The target was a cytochrome c from Pseudomonadota, a member of a family of heme proteins that carry electrons. Its binding site spanned several helices and nearby loops, mixing hydrophobic and charged side chains. The binder was a nanobody, numbered here sequentially along its chain. Nothing was measured: every structure and outcome was computed.

Target sequence: MALGALAAQALSSQAHADPAAGRKLVEEVCQQCHGLDGLALEADAPNLAGQNRSYLARQLWAFRAGERQDPKMSPSAVGLSDQDIIDVAEWYSSIDIAVKSPQ

Starting nanobody: QVQLVESGGGLVQAGGSLRLSCAASGRTYRIRVMGWFRQAPGKEREIVGAINSGGRSTYYADSVRGRVTISRDYAQNTVYLQMNSLKPEDTAVYYCAAGAGFSGLIGIDGGGEVYWGQGTQVTVSS

The predicted pose of the binder on its target:
């Protein structure tokens, strides 16, 4: 049965295959507003460090599709392929953060 | 390097239409998006719209939505801006741009440079 081969290939291609590509794309497209480290540099941009991968990917898909619109994010997303979105979401979601609870 | 050459600007009466063209040449393999920006006298440059290299995704600014269409001709590596129902407030210099991506912030340096054409004047008389 071909099920095992498709599953293995799908896992390999989706298994966070290219964090270096994600970083490069972040440097080119995202960092001026969100920071390379996901600590936002613009007042109206959210921090992205450590946010959930699926949430980040869904928002980028929504911007690209025109379902969510923003004059800064929508044009940033329009040029991203599905793989680009996966790679960028992996980069930001994989940033380790430390939480200090309020006392 | 990427070179962008705009054409198609000119004088048109309000309610009219105009089609701008932007031909790209050079090392275009890293271009993910092409688009149009405009700058009216005394105003900041603003995005008009963008199209990805595959042609499947487009963006239009609210100020022009419903009145403009961006399209591509891959054989000639050319992007077009069709503008209809033109208003005097559409008067501006229109610039073609290409790069890895756009934001509302233009001129940001990095590995993914944005390339600009020389600009073409569009004047809409009332």
């Amino acid at each position: 049965m071909a099920l095992g081969a498709l599953a293995a290939q799908a896992l390999s291609s989706q298994a966070h295959a290219d964090p270096a590509a994600g970083r490069k794309l972040v440097e080119e497209v995202c960092q001026q507003c969100h920071g390379l480290d996901g600590l936002a540099l613009e007042a109206d941009a959210p921090n992205l460090a450590g946010q959930n991968r699926s949430y980040l990917a869904r928002q980028l898909w929504a911007f690209r599709a025109g379902e969510r619109q923003d004059p800064k994010m929508s044009p940033s997303a329009v040029g991203l392929s599905d793989q680009d979105i996966i790679d960028v979401a992996e980069w930001y979601s994989s940033i380790d953060i430390a939480v200090k609870s309020p006392q | 390097q990427v070179q962008l050459v705009e054409s198609g600007g000119g004088l048109v009466q309000a309610g009219g239409s105009l089609r701008l063209s932007c031909a790209a040449s050079g090392r275009t393999y890293r271009i993910r998006v092409m688009g149009w920006f405009r700058q009216a006298p005394g105003k900041e440059r603003e995005i008009v719209g963008a199209i990805n290299s595959g042609g499947r995704s487009t963006y239009y600014a609210d100020s022009v939505r419903g009145r403009v269409t961006i399209s591509r001709d891959y054989a000639q590596n050319t992007v077009y801006l069709q503008m209809n129902s033109l208003k005097p407030e559409d008067t501006a210099v229109y610039y073609c741009a290409a790069g890895a991506g756009f934001s509302g912030l233009i001129g940001i340096d990095g590995g993914g440079e944005v390339y600009w054409g020389q600009g073409t004047q569009v004047t809409v008389s009332s």

At the start, the nanobody's CDR1 residues Arg30 and Arg32 formed salt bridges with the target's Glu28 and Asp84, respectively, while its Ile47 and Tyr59 rested against the target's Pro75. Each mutant of the nanobody was built on and compared with the current lead, initially this design, and was dropped if it fell behind.

Phe102Ser + Ile108Leu, in CDR3, was predicted to weaken binding. Phe102 had hydrogen-bonded through its backbone to the target's Ser76, while Ile108 grazed the target's Gln32. Serine keeps that backbone but gives up a large hydrophobic ring. The mutant could not be placed reliably, so its contacts were unknown.

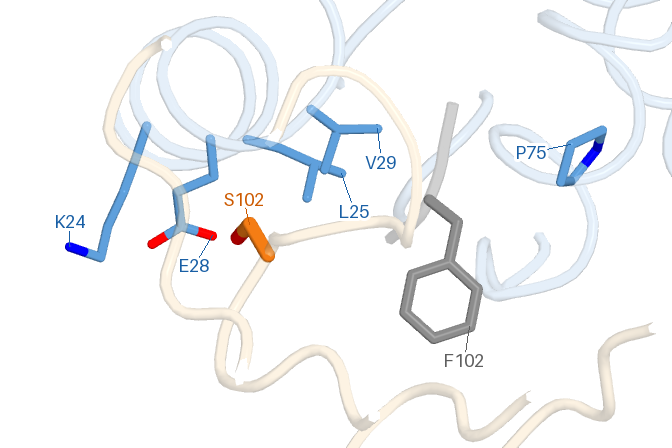
Phe102Ser overlaid on the earlier pose near the target's Leu25, Val29 and Pro75, with the old side chain gray, the new one orange and target residues blue. These views use one predicted model apiece and draw its polar contacts as dashes; the description keeps to bonds found in a majority of the models.

Arg32His + Ser57Ile + Gly112Asn came out behind in the prediction, with no dependable pose. Arg32 had lain against the target's Leu25 and Gly79 while pairing with Asp84. Histidine, shorter and mostly neutral, probably could not keep that salt bridge. The other two positions had made only glancing contact.

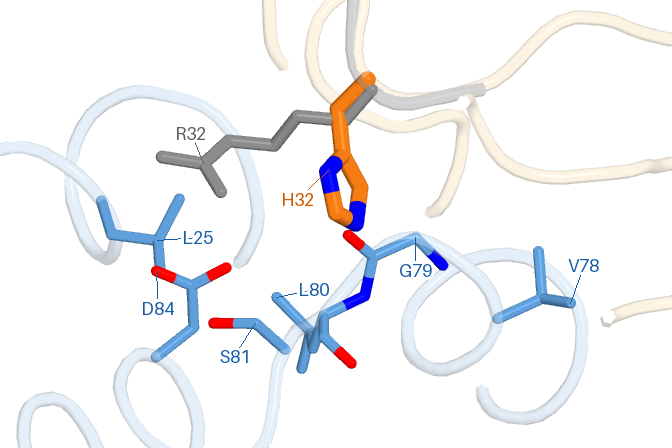
Arg32His overlaid on the earlier pose, with the target's Leu25, Gly79 and Asp84.

Ser57Phe + Ala100Arg was predicted to boost binding greatly and became the current lead. Both original side chains were small and hardly reached the target. In CDR2, Phe57 now lay against the target's Arg64 and Ala65. In CDR3, Arg100 ran along the target's Leu25 and took over the Asp84 salt bridge from Arg32. Arginine suits such a spot, with a hydrocarbon stem for the leucine and a positive tip for the aspartate, though either substitution could have driven the gain.

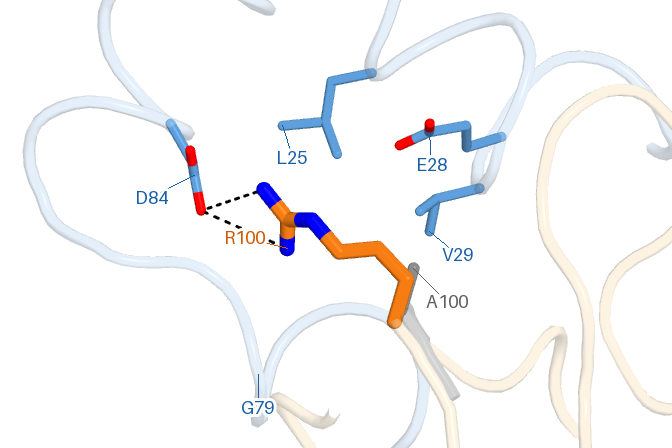
Ala100Arg with the target's Leu25, Val29 and Asp84.

With Tyr59His + Gly110Val, binding was predicted to diminish. His59 still met the target's Ser74 and Pro75, but its smaller, more polar ring may have covered them less well. Val110 gained a backbone hydrogen bond to the target's Gln32 as neighboring Asp109 lost its own.

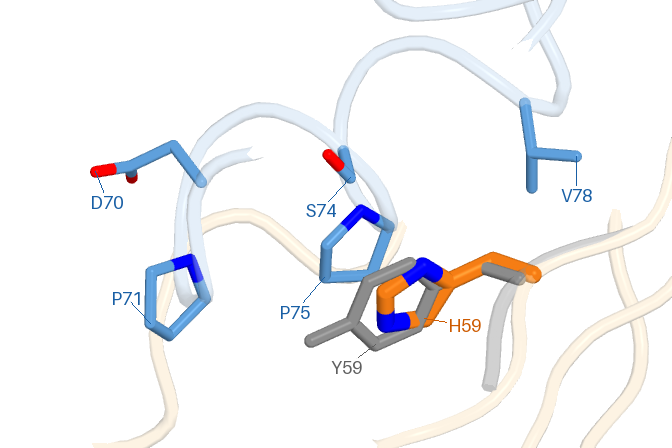
Tyr59His with the target's Ser74 and Pro75.

Gly110Leu + Gly111Ser + Gly112Ser came out far behind in the prediction and had no trustworthy placement. These CDR3 glycines had at most skimmed the target's Glu27 and Glu28. Glycine allows backbone angles that other residues resist, so replacing the whole run may have distorted the loop.

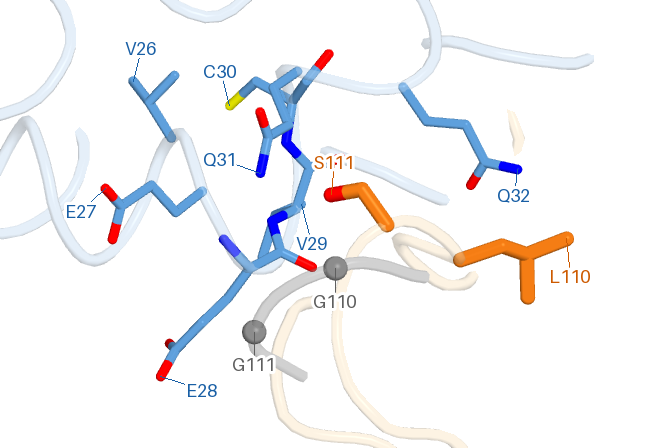
Gly111Ser and Gly110Leu overlaid on the earlier pose, with the target's Glu27, Glu28 and Gln32.

Tyr59Asp + Arg100Lys was predicted to weaken binding sharply, leaving the pose uncertain. Aspartate offers little to replace a ring lying on the target's Pro75. Lysine keeps the positive charge that faced the target's Asp84, but lacks arginine's reach and broad hydrogen-bonding tip.

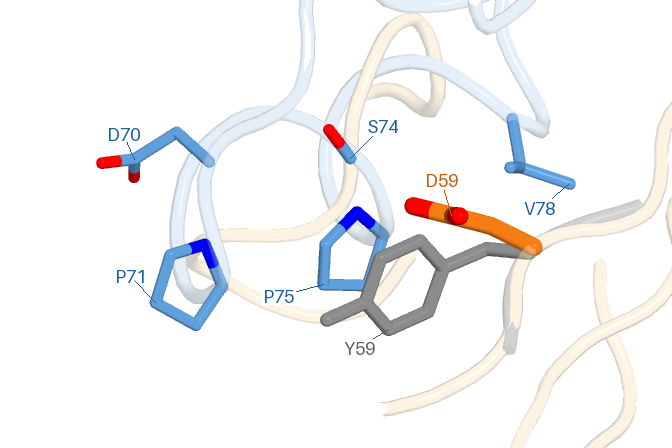
Tyr59Asp overlaid on the earlier pose, with the target's Asp70, Ser74 and Pro75.

For Ile51Ser + Asn52Ser + Arg100Lys, the prediction was a steep drop in binding, with no reliable pose. In CDR2, Asn52 had rested on the target's Val78, which Ile51 only brushed. The recurrence of Lys100 suggested that charge alone was insufficient there, although lysine was never tried by itself.

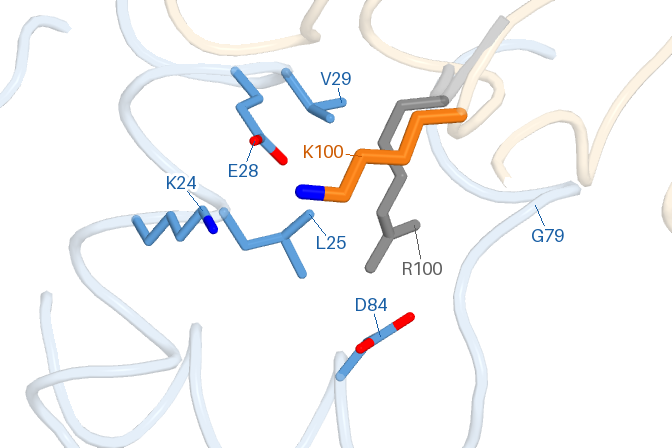
Arg100Lys overlaid on the earlier pose, with the target's Leu25 and Asp84.

Val33Trp + Ile108Tyr was predicted to diminish binding severely, and no convincing complex emerged. Val33 in CDR1 had sat at the edge of the target's Val78 and Gly79, and Ile108 near its Val29 and Gln32. Light contact does not guarantee spare room, and the bulky rings may not have fitted.

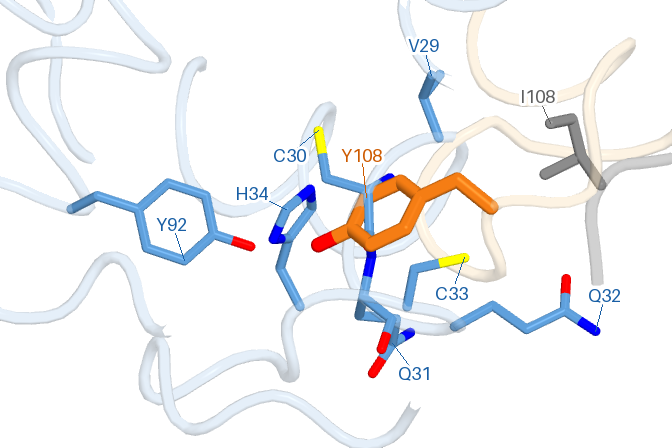
Ile108Tyr overlaid on the earlier pose, with the target's Val29 and Gln32.

Arg32Tyr + Tyr59Val + Gly112Pro fell far behind in the prediction, its placement unresolved. By now Arg32 only grazed the target's Gly79. Likelier costs were losing the ring against the target's Ser74 and Pro75, or stiffening CDR3 with proline.

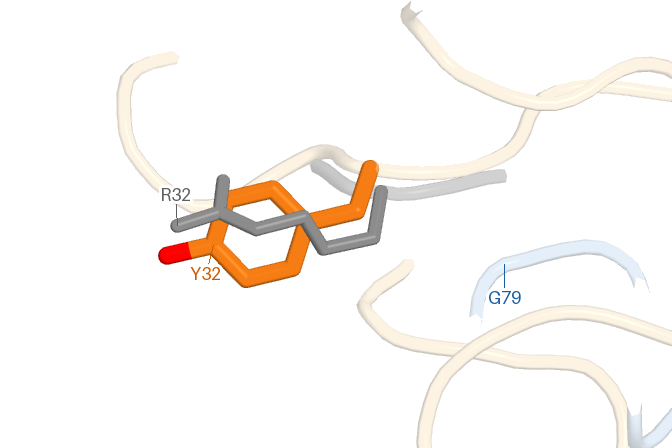
Arg32Tyr overlaid on the earlier pose, with the target's Gly79.

Phe57Ser + Phe102Tyr + Gly110Leu was predicted to weaken binding greatly and gave no dependable pose. It removed the ring lying against the target's Arg64 and Ala65, added a hydroxyl to the residue bonded to its Ser76, and enlarged a loop glycine. Their separate effects could not be told apart.

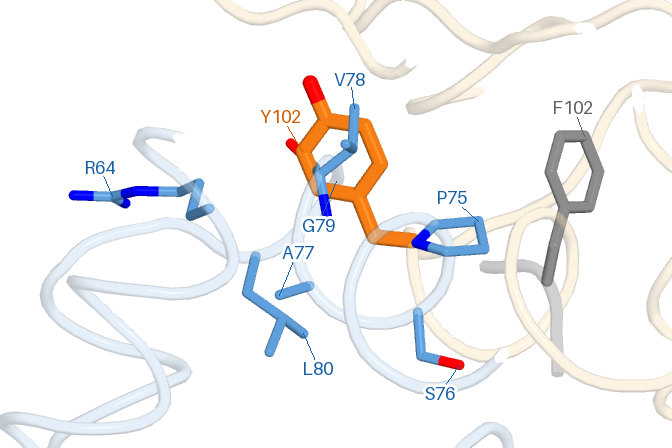
Phe102Tyr overlaid on the earlier pose, with the target's Pro75 and Ser76.

In the prediction, Phe57Glu + Tyr59Met + Gly112His came out well behind, too uncertain in position for contacts to be read. CDR2 lost the rings that had met the target's Arg64 and Pro75. Glutamate could in principle pair with that arginine, but any such benefit did not rescue the combination.

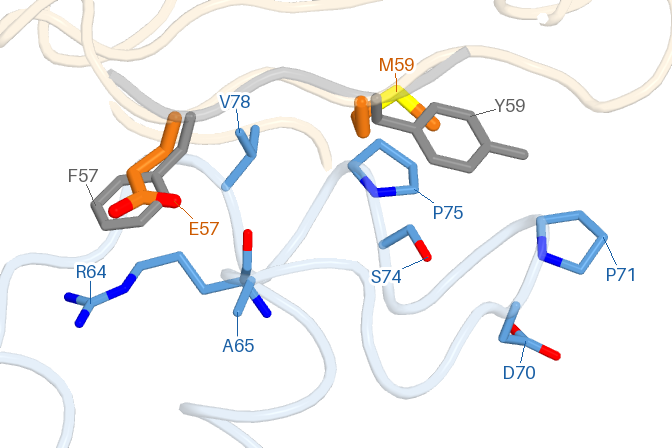
Tyr59Met and Phe57Glu with the target's Arg64, Ser74 and Pro75.

Phe102Leu + Ile108Gly + Asp109Gly was predicted to strengthen binding and became the current lead. Leu102 kept a backbone hydrogen bond to the target's Ser76 and regained the backbone-to-backbone pairing seen at the start. The new glycines gave up contact, including Asp109's bond to the target's Gln32. Elsewhere, Val33 replaced Asn52 against the target's Val78, Ala50 met its Pro75, and Arg30 paired with its Glu28. A slimmer, more flexible CDR3 may have let the nanobody sit closer.

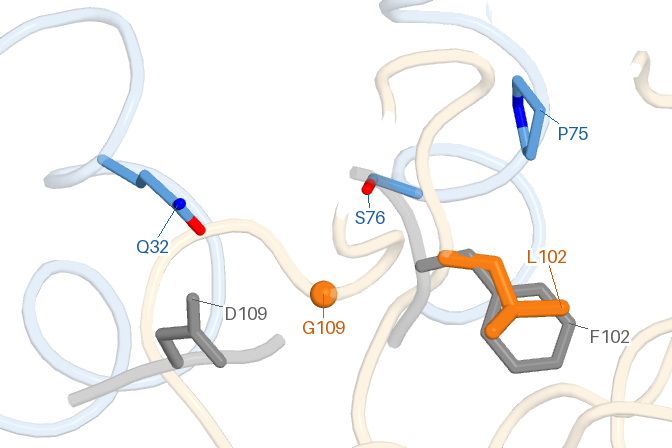
Phe102Leu and Asp109Gly with the target's Gln32, Pro75 and Ser76.

Gly104Asn + Ile106Gly came out ahead in the prediction and was carried forward. Neither new CDR3 residue made lasting contact, and Gly104's backbone hydrogen bond to the target's Pro71 disappeared. Leu102 lost its backbone-to-backbone pairing with the target's Ser76, and Leu105 left its Lys72, while framework Ile47 reached its Pro71. These contacts did not readily explain the gain.

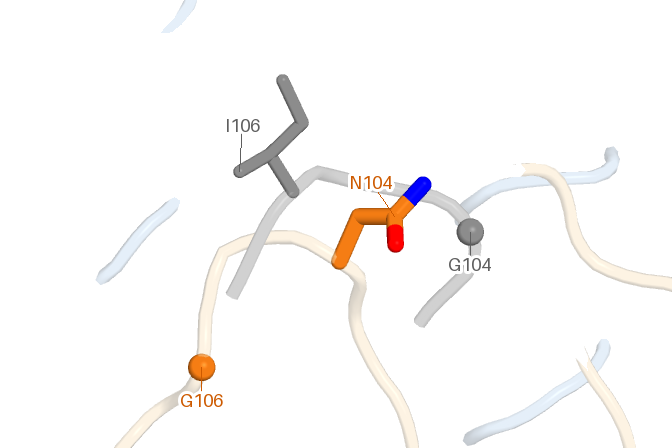
Gly104Asn and Ile106Gly with the old binder overlaid on the new pose and no target residue close enough to draw.

Phe57His + Leu102Gln + Gly111Ser was predicted to diminish binding markedly, and the nanobody changed position. Phe57 had covered the target's Arg64 and Val78, but histidine kept only Arg64. Leu102 had engaged the target's Pro75 and Ser76, whereas glutamine lay against its Leu25, and Ser111 made no lasting contact. The more polar side chains probably suited the Pro75 and Val78 patch less well.

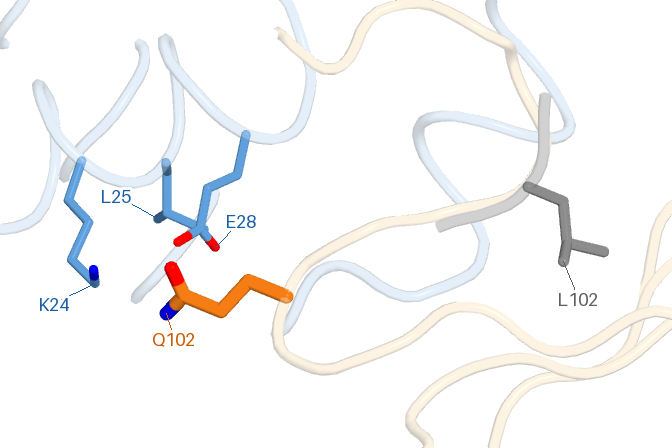
Leu102Gln with the target's Lys24, Leu25 and Glu28, the old binder overlaid on the new pose.

With Ala50Leu + Arg100Trp + Leu102Ile, binding was predicted to weaken greatly, and the nanobody sat differently. Leu50 still met the target's Pro75. Trp100 lay against its Leu25 and Glu28 but could not form the Asp84 salt bridge, which passed to Arg32. Ile102 only skimmed the target's Pro75 and Ser76, hinting that shape mattered there as well as hydrophobicity.

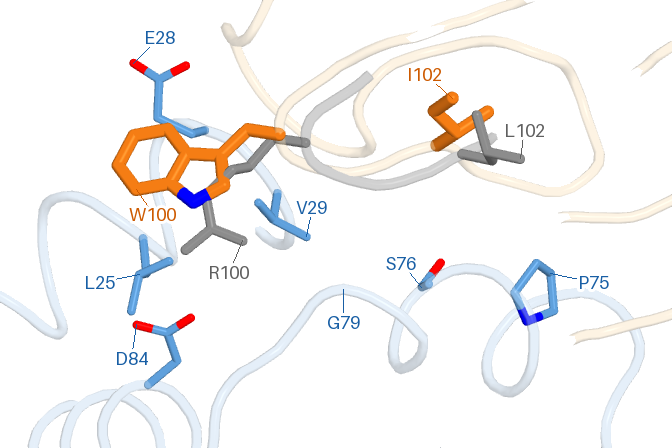
Arg100Trp and Leu102Ile with the target's Leu25, Glu28, Pro75 and Asp84.

Thr58Val + Gly101Lys ended far behind in the prediction. Position 58 stayed marginal, while Lys101 turned a glancing contact into packing against the target's Val29 and a hydrogen bond to its Gln32. However, Val33 lost the target's Val78 and Ile47 its Pro71, so the long side chain may have disturbed the wider fit.

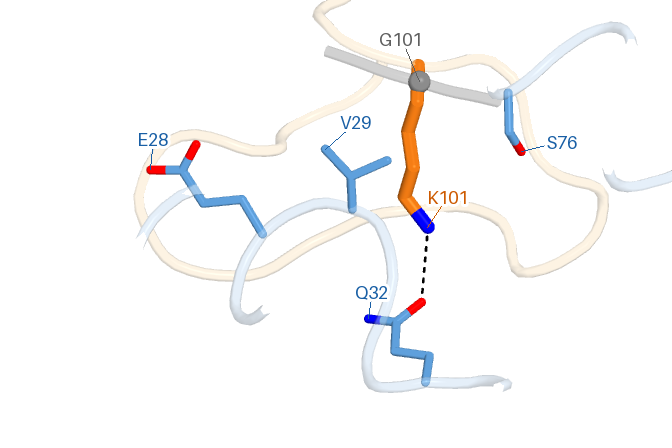
Gly101Lys with the target's Val29 and Gln32.

Arg100Ile + Gly112Ser was predicted to diminish binding. Ile100 kept the target's Val29 but lost its Leu25 and Asp84. Arg32 picked up the salt bridge, and Ser112 gained hydrogen bonds to the backbone of the target's Glu28, but these apparently did not compensate.

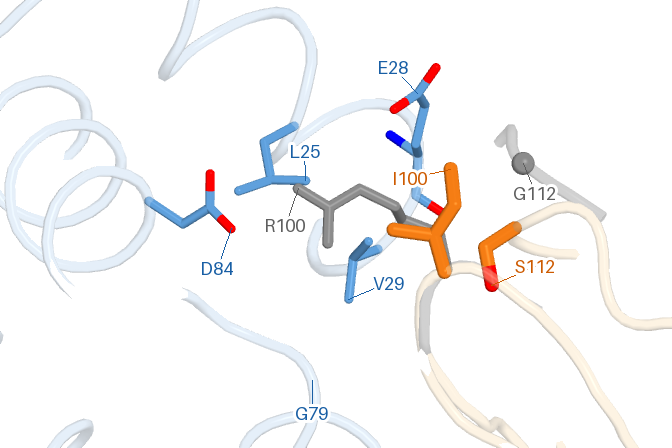
Arg100Ile and Gly112Ser with the target's Glu28, Val29 and Asp84.

The best design carried Ser57Phe + Ala100Arg + Phe102Leu + Gly104Asn + Ile106Gly + Ile108Gly + Asp109Gly. It came out far ahead of the start in the prediction, with a confidently modelled interface.

Final nanobody: QVQLVESGGGLVQAGGSLRLSCAASGRTYRIRVMGWFRQAPGKEREIVGAINSGGRFTYYADSVRGRVTISRDYAQNTVYLQMNSLKPEDTAVYYCAAGRGLSNLGGGGGGGEVYWGQGTQVTVSS

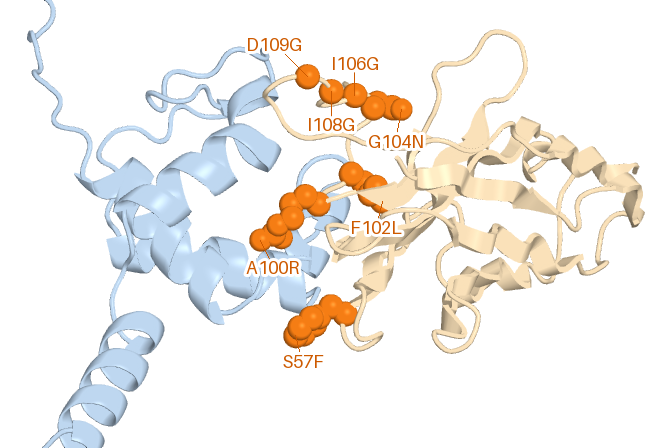
The final complex, with the target pale blue, the nanobody pale orange and side chains that differ from the start as orange spheres.

Because substitutions always came in groups, preferences at single positions remained inferences. The predictions favored arginine at nanobody position 100, spanning the target's Leu25 and Val29 and pairing with Asp84. They also favored hydrophobic cover for the target's Pro71, Pro75 and Val78, supplied by the nanobody's Val33, Ile47, Ala50 and Leu102, the last also bonding to the target's Ser76 through its backbone. In CDR2, they preferred phenylalanine at 57 against the target's Arg64 and Val78, and tyrosine at 59 along its Gln69 to Pro75 stretch.

The predictions argued against replacing Arg100, even with lysine, against exchanging either CDR2 ring, and against adding side chains to the CDR3 glycines at 101 and 110 to 112. New local contacts were not enough when the main ones slipped: the favored binder held the target's hydrophobic patch and Asp84 while keeping much of CDR3 slim and flexible.